# Designing a minibinder for a bacterial NAD(P)H oxidoreductase

The target is a bacterial NAD(P)H oxidoreductase: MNVLVVFDHPRRKSLSGAVLEQFVLGLEESGNTPEIADLHAERFDPRMPVEDEPNLSGGAQSYTEAVQREQARVERNDAVAFIFPVWWWSLPATTKGWIDRVWNADWAYGKQKLTLDRALLVGLAATGSASFKKRGYTTAMETQLVVGVMNFCGITNARLELLHDTLEGDDERQALLVKARALGRTFAD

The starting binder is: GFNLSGYTPEEAAERKAEKLKYPRLSKAYLQALIDDPDEDTGGRSPAELRASLAKVEAAIRELEAM

All structures and outcomes here are computed predictions, not laboratory measurements.

## The binder's first helix and central loop

Step 1. Is predicted binding worse or better with binder mutations L30->S and D40->L?

Result: Far worse, so the starting design remains the running best. Binder D40 rests against target F152, while L30 only grazes target T156. The variant cannot be placed reliably on the target, so contacts do not reveal which mutation hurts.

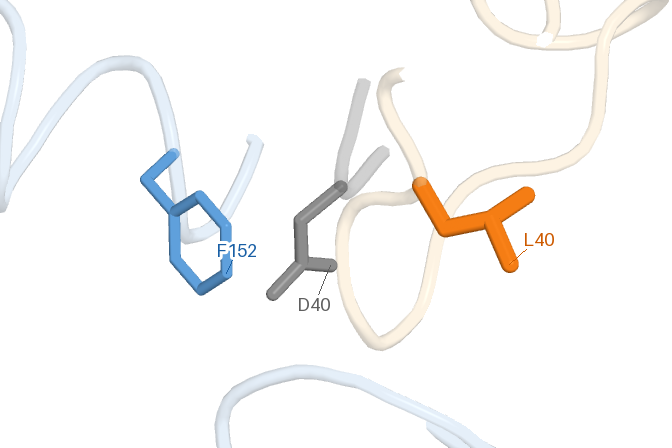
D40->L, overlaid on the earlier pose beside target F152, with the old side chain gray, the new one orange and the target blue. Only one of the repeated predictions is pictured each time, with dashes for its possible hydrogen bonds; only those that persist from model to model count as bonds in the text.

Step 2. Is K19->D with E39->D an upgrade?

Result: Yes, a predicted upgrade, and both mutations carry forward. Binder K19 has no lasting partner, whereas D19 forms a salt bridge with target R159. Position 39 makes no stable contact either way, so the charge reversal is the likelier cause, though it is not tested alone.

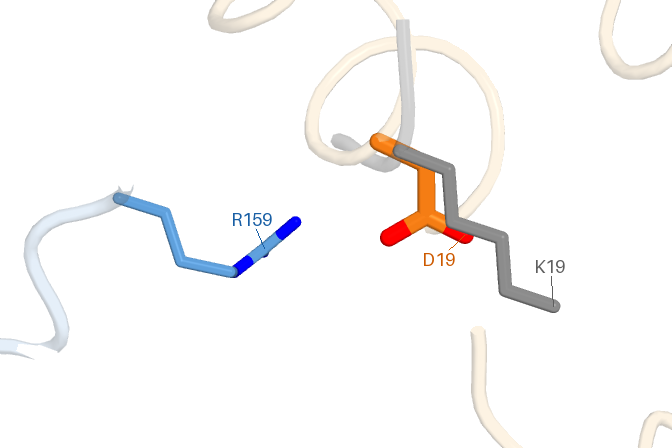
K19->D beside target R159.

Step 3. Would E18->D with L30->K make a stronger or a weaker candidate?

Result: Much weaker, the prediction suggests, and both are dropped. Binder E18 sits near the similarly negative target E142, and L30 brushes target T156. Aspartate keeps the charge on a shorter chain, while lysine adds charge at a hydrophobic position. No dependable complex emerges to distinguish their effects.

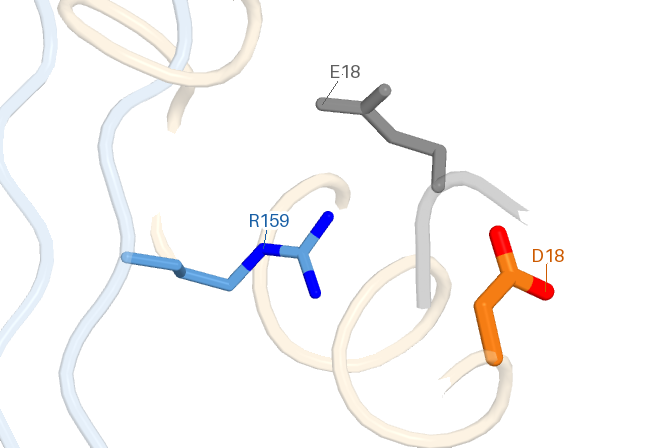
E18->D, overlaid on the earlier pose near target R159.

Step 4. Compared with the running best, do F2->H, K21->Y and G42->W improve binding?

Result: No, predicted binding declines sharply, and none is kept. In the running best, F2 lies against target T186, K21 forms a salt bridge with target E142, and G42 shares a backbone hydrogen bond with target G110. The variant's placement is uncertain, but lost charge pairing or a crowded loop could be responsible.

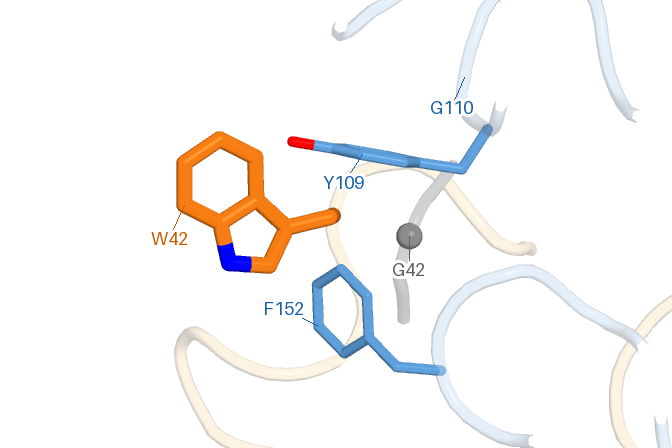
G42->W near target Y109, G110 and F152.

Step 5. Is binding worse or better with G42->S and S52->R?

Result: Far worse in the prediction, so the running best stands. Binder S52, on the second helix, only skims target T156, and the variant finds no convincing fit. With small and large replacements both in losing variants, glycine at 42 may help the backbone reach target G110, although neither replacement is isolated.

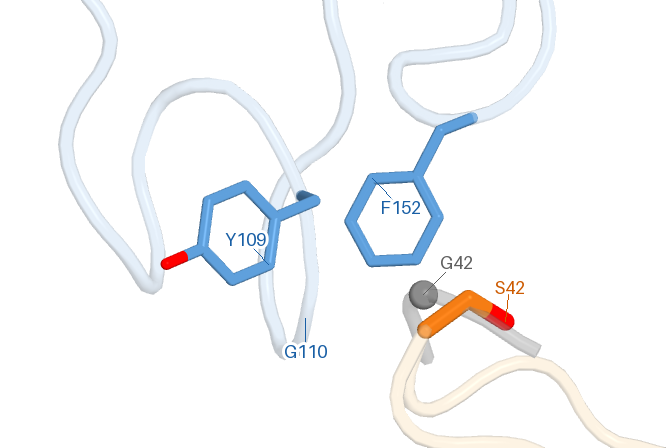
G42->S near target Y109, G110 and F152.

Step 6. Is R15->N with K21->L an upgrade?

Result: No, a large predicted downgrade, and both are discarded. Binder R15 forms a salt bridge with target E161, despite lying near the target's positive R159 and K179, and binder K21 pairs with target E142. Neutral replacements cannot make these bridges, perhaps explaining why no reliable complex appears.

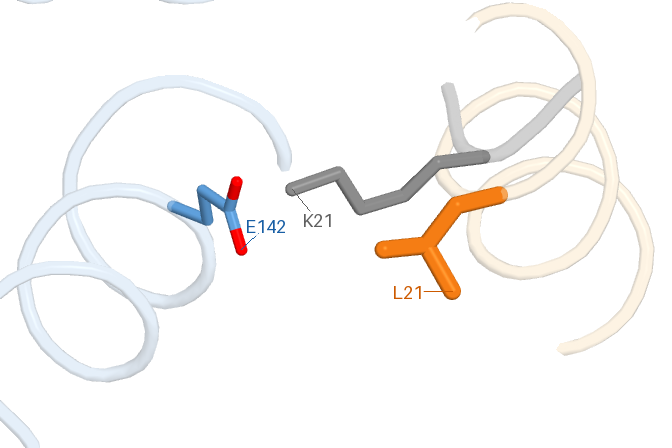
K21->L, overlaid on the earlier pose beside target E142.

## Around target F152 and T156

Step 7. Would Y29->F with D40->V make a stronger or a weaker candidate?

Result: Weaker, as modelled, so neither is retained. Like tyrosine, binder F29 nestles against target V147, N151 and F152. However, V40 loses touch with target F152, which binder T41 now meets, and binder G43 loses its backbone hydrogen bond to target K113. This points toward a disturbed loop, without excluding a role for the missing tyrosine hydroxyl.

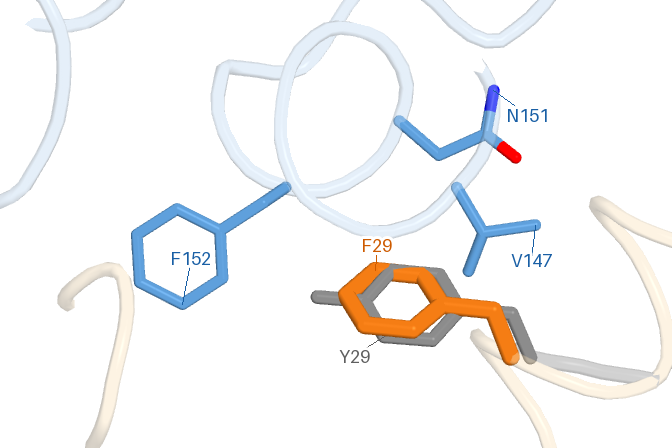
Y29->F beside target V147, N151 and F152.

Step 8. Against the running best, do E18->T, D19->S and R44->E improve binding?

Result: No, computed binding falls steeply, and all three are dropped. Binder E18 lies near target E142, D19 pairs with target R159, and R44 hydrogen-bonds to the backbone of target N151 and F152. The variant has no trustworthy placement. Serine cannot keep the salt bridge, and glutamate cannot donate arginine's hydrogen bonds, so either loss may contribute.

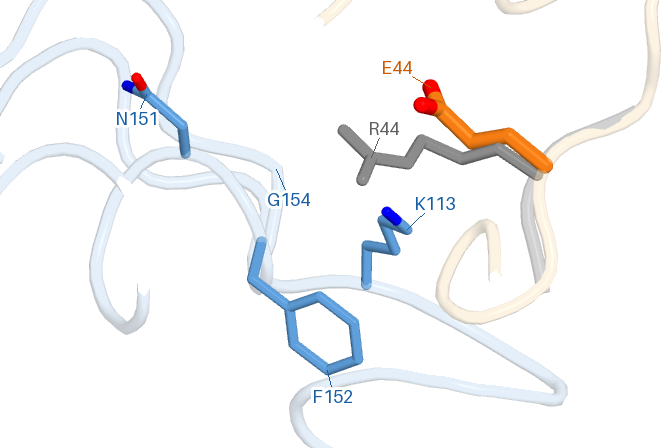
R44->E among target K113, N151, F152 and G154.

Step 9. Is binding worse or better with L4->F and P23->K?

Result: Better, by prediction, and this becomes the running best. Binder position 4 has no lasting contact before or after, while K23, unlike proline, lightly touches target T156 and N157. Elsewhere, binder Y7 settles against target T186 and hydrogen-bonds to target D189, and binder R15 bonds to the T186 backbone, although binder D19 loses its salt bridge. Removing proline may let the first helix adjust, but neither mutation can take sole credit.

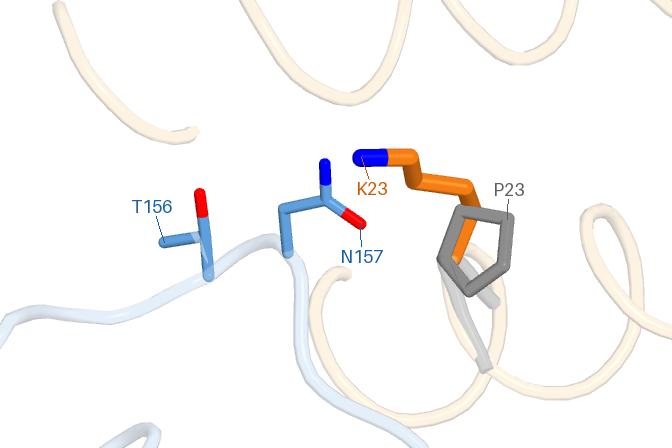
P23->K beside target T156 and N157.

Step 10. Is the combination of G1->S, L33->R and R44->F an upgrade?

Result: Yes, a computed upgrade, and all three join the running best. Binder positions 1 and 33 still lack stable target contacts. F44 gives up arginine's hydrogen bonds to the backbone of target N151 and F152, stays against target K113, and adds contact with target C153 and G154. A flat ring plausibly suits this surface, including the lysine's hydrocarbon stem, though the other mutations could help indirectly.

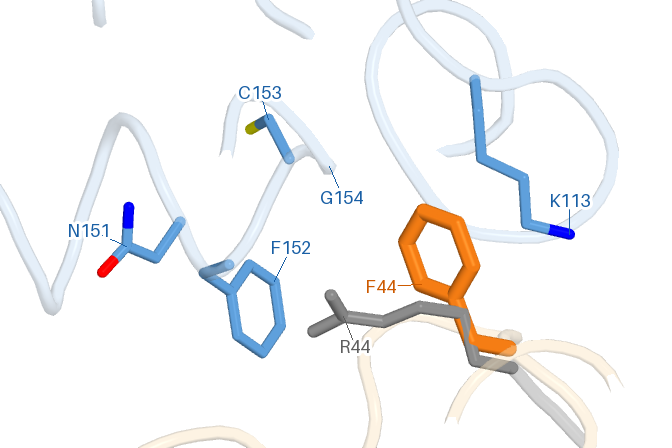
R44->F among target K113, N151, F152, C153 and G154.

## Around target R159 and E142

Step 11. Would R15->M, E18->D and K23->E make a stronger or a weaker candidate?

Result: Much weaker, it seems from the prediction, and none is kept. Binder R15 now hydrogen-bonds to target T186 and D189, E18 forms a salt bridge with target R159, and K23 grazes target T156 and N157. The variant's position is unresolved, but methionine lacks arginine's hydrogen-bond donors, and aspartate may be too short.

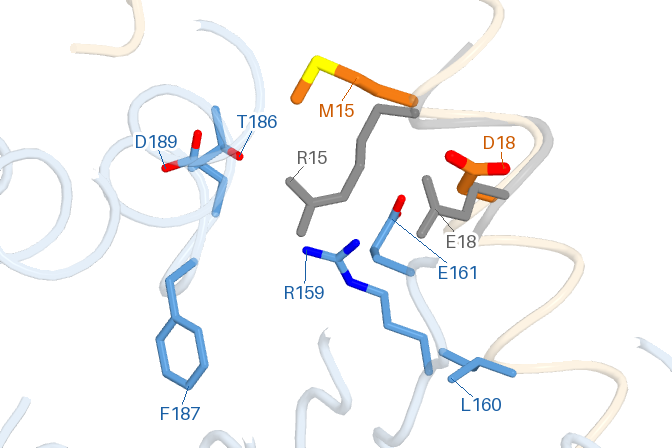
R15->M and E18->D, overlaid on the earlier pose near target R159, E161, T186 and D189.

Step 12. Compared with the running best, does Y22->W with T41->M improve binding?

Result: No, expected binding declines greatly, and both are rejected. Binder Y22 fits against target E142, V146, R159 and L160, hydrogen-bonding to E142 and the L160 backbone. W22 keeps the E142 interactions but otherwise meets target T138 and T139 as the binder shifts. Binder N3 replaces Y7 at target T186 and D189, and position 41 loses its faint contact with target F152. The larger ring, lacking a hydroxyl, probably fits the original site poorly.

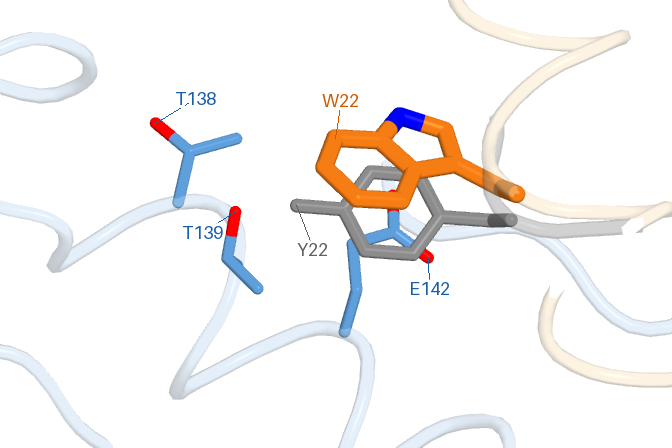
Y22->W near target T138, T139 and E142, with the old binder overlaid on the new pose.

## The target surface from V147 to T156

Step 13. Is binding worse or better with D40->G and F44->K?

Result: Far worse, as computed, so the running best holds. Binder G40 loses the contact with target F152, and K44 only brushes target N151, F152 and G154. The backbone hydrogen bond from binder G43 to target K113 also disappears. A looser loop and the missing ring may both matter.

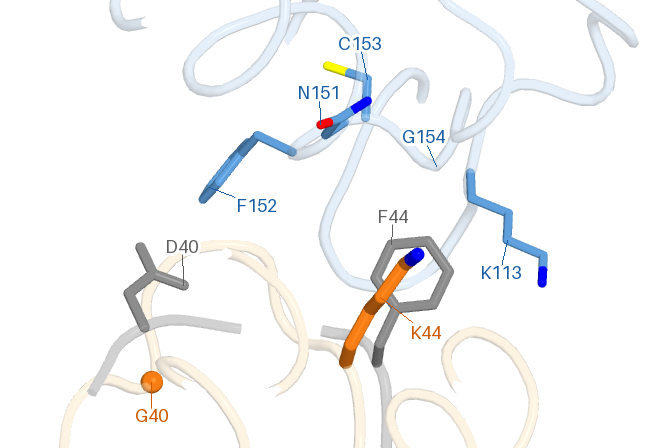
F44->K and D40->G near target K113, F152, C153 and G154.

Step 14. Is S26->M with V56->L an upgrade?

Result: No, a severe predicted downgrade, and neither carries forward. Binder S26 hydrogen-bonds to the backbone of target T156, while V56 leans on that threonine from the second helix. Larger side chains may crowd this spot, though there is no reliable structure to confirm it.

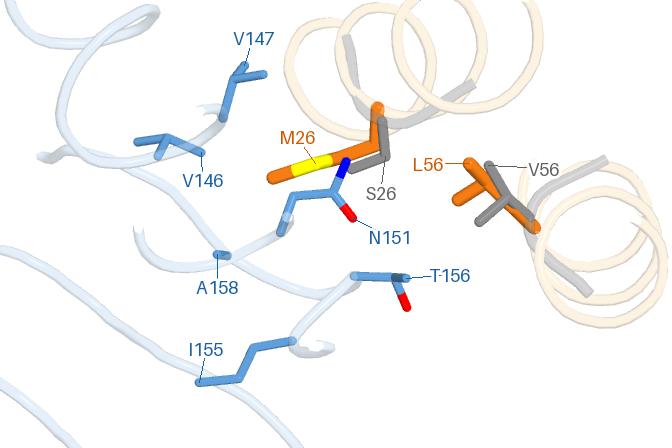
S26->M and V56->L near target V146, V147, N151 and T156.

Step 15. Would Y29->L, L30->E and F44->M make a stronger or a weaker candidate?

Result: Far weaker in the prediction, leaving the running best unchanged. The binder loses the ring at 29 that covers target V147, N151 and F152, and the ring at 44 beside target K113, while gaining a charge near target T156. With no credible placement for the variant, these effects cannot be separated.

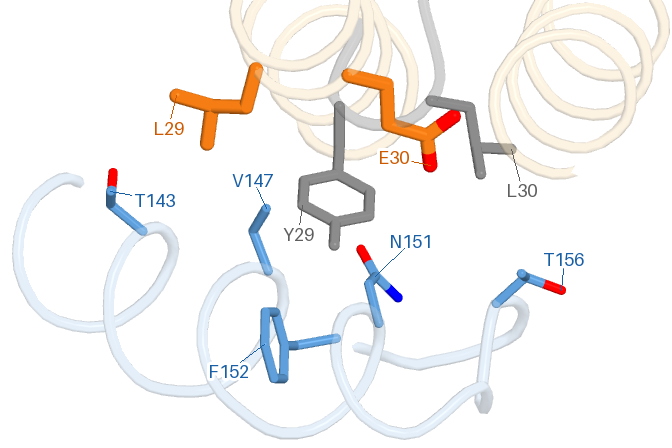
Y29->L and L30->E near target V147, N151, F152 and T156.

## The whole interface

The overall best carries K19->D, E39->D, L4->F, P23->K, G1->S, L33->R and R44->F. It has a confidently modelled interface and is predicted to bind far better than the start.

Its sequence is: SFNFSGYTPEEAAERKAEDLKYKRLSKAYLQARIDDPDDDTGGFSPAELRASLAKVEAAIRELEAM

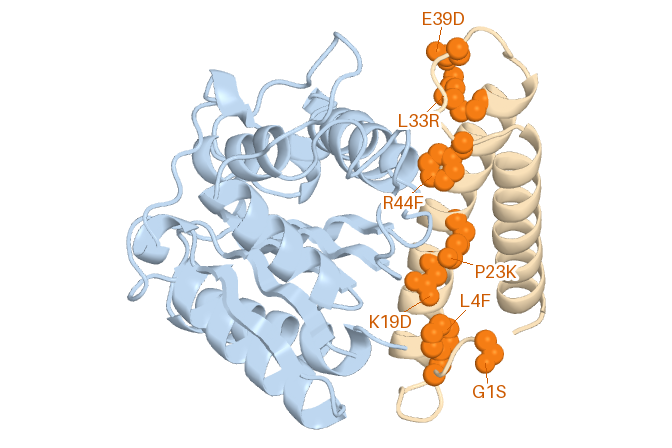
The final complex, with the target pale blue, the binder pale orange and side chains that differ from the start as orange spheres.

The predictions favor aromatic binder residues at three sites: Y22 between target E142 and L160, Y29 against target V147 and F152, and F44 against target K113, C153 and G154. Around them, they favor complementary charges, with K21 facing target E142 and E18 facing target R159, and hydrogen-bond donors Y7 and R15 near target T186 and D189. Compact S26 and V56 appear to suit target T156, while the binder loop's D40, G42 and G43 meet target F152, G110 and K113, respectively.

Because the mutations come in groups, individual preferences remain inferences. Still, the predictions argue against enlarging binder positions 22, 26, 42 or 56, neutralizing R15 or K21, shortening E18, replacing D40, making L30 polar, or exchanging F44 for a flexible side chain.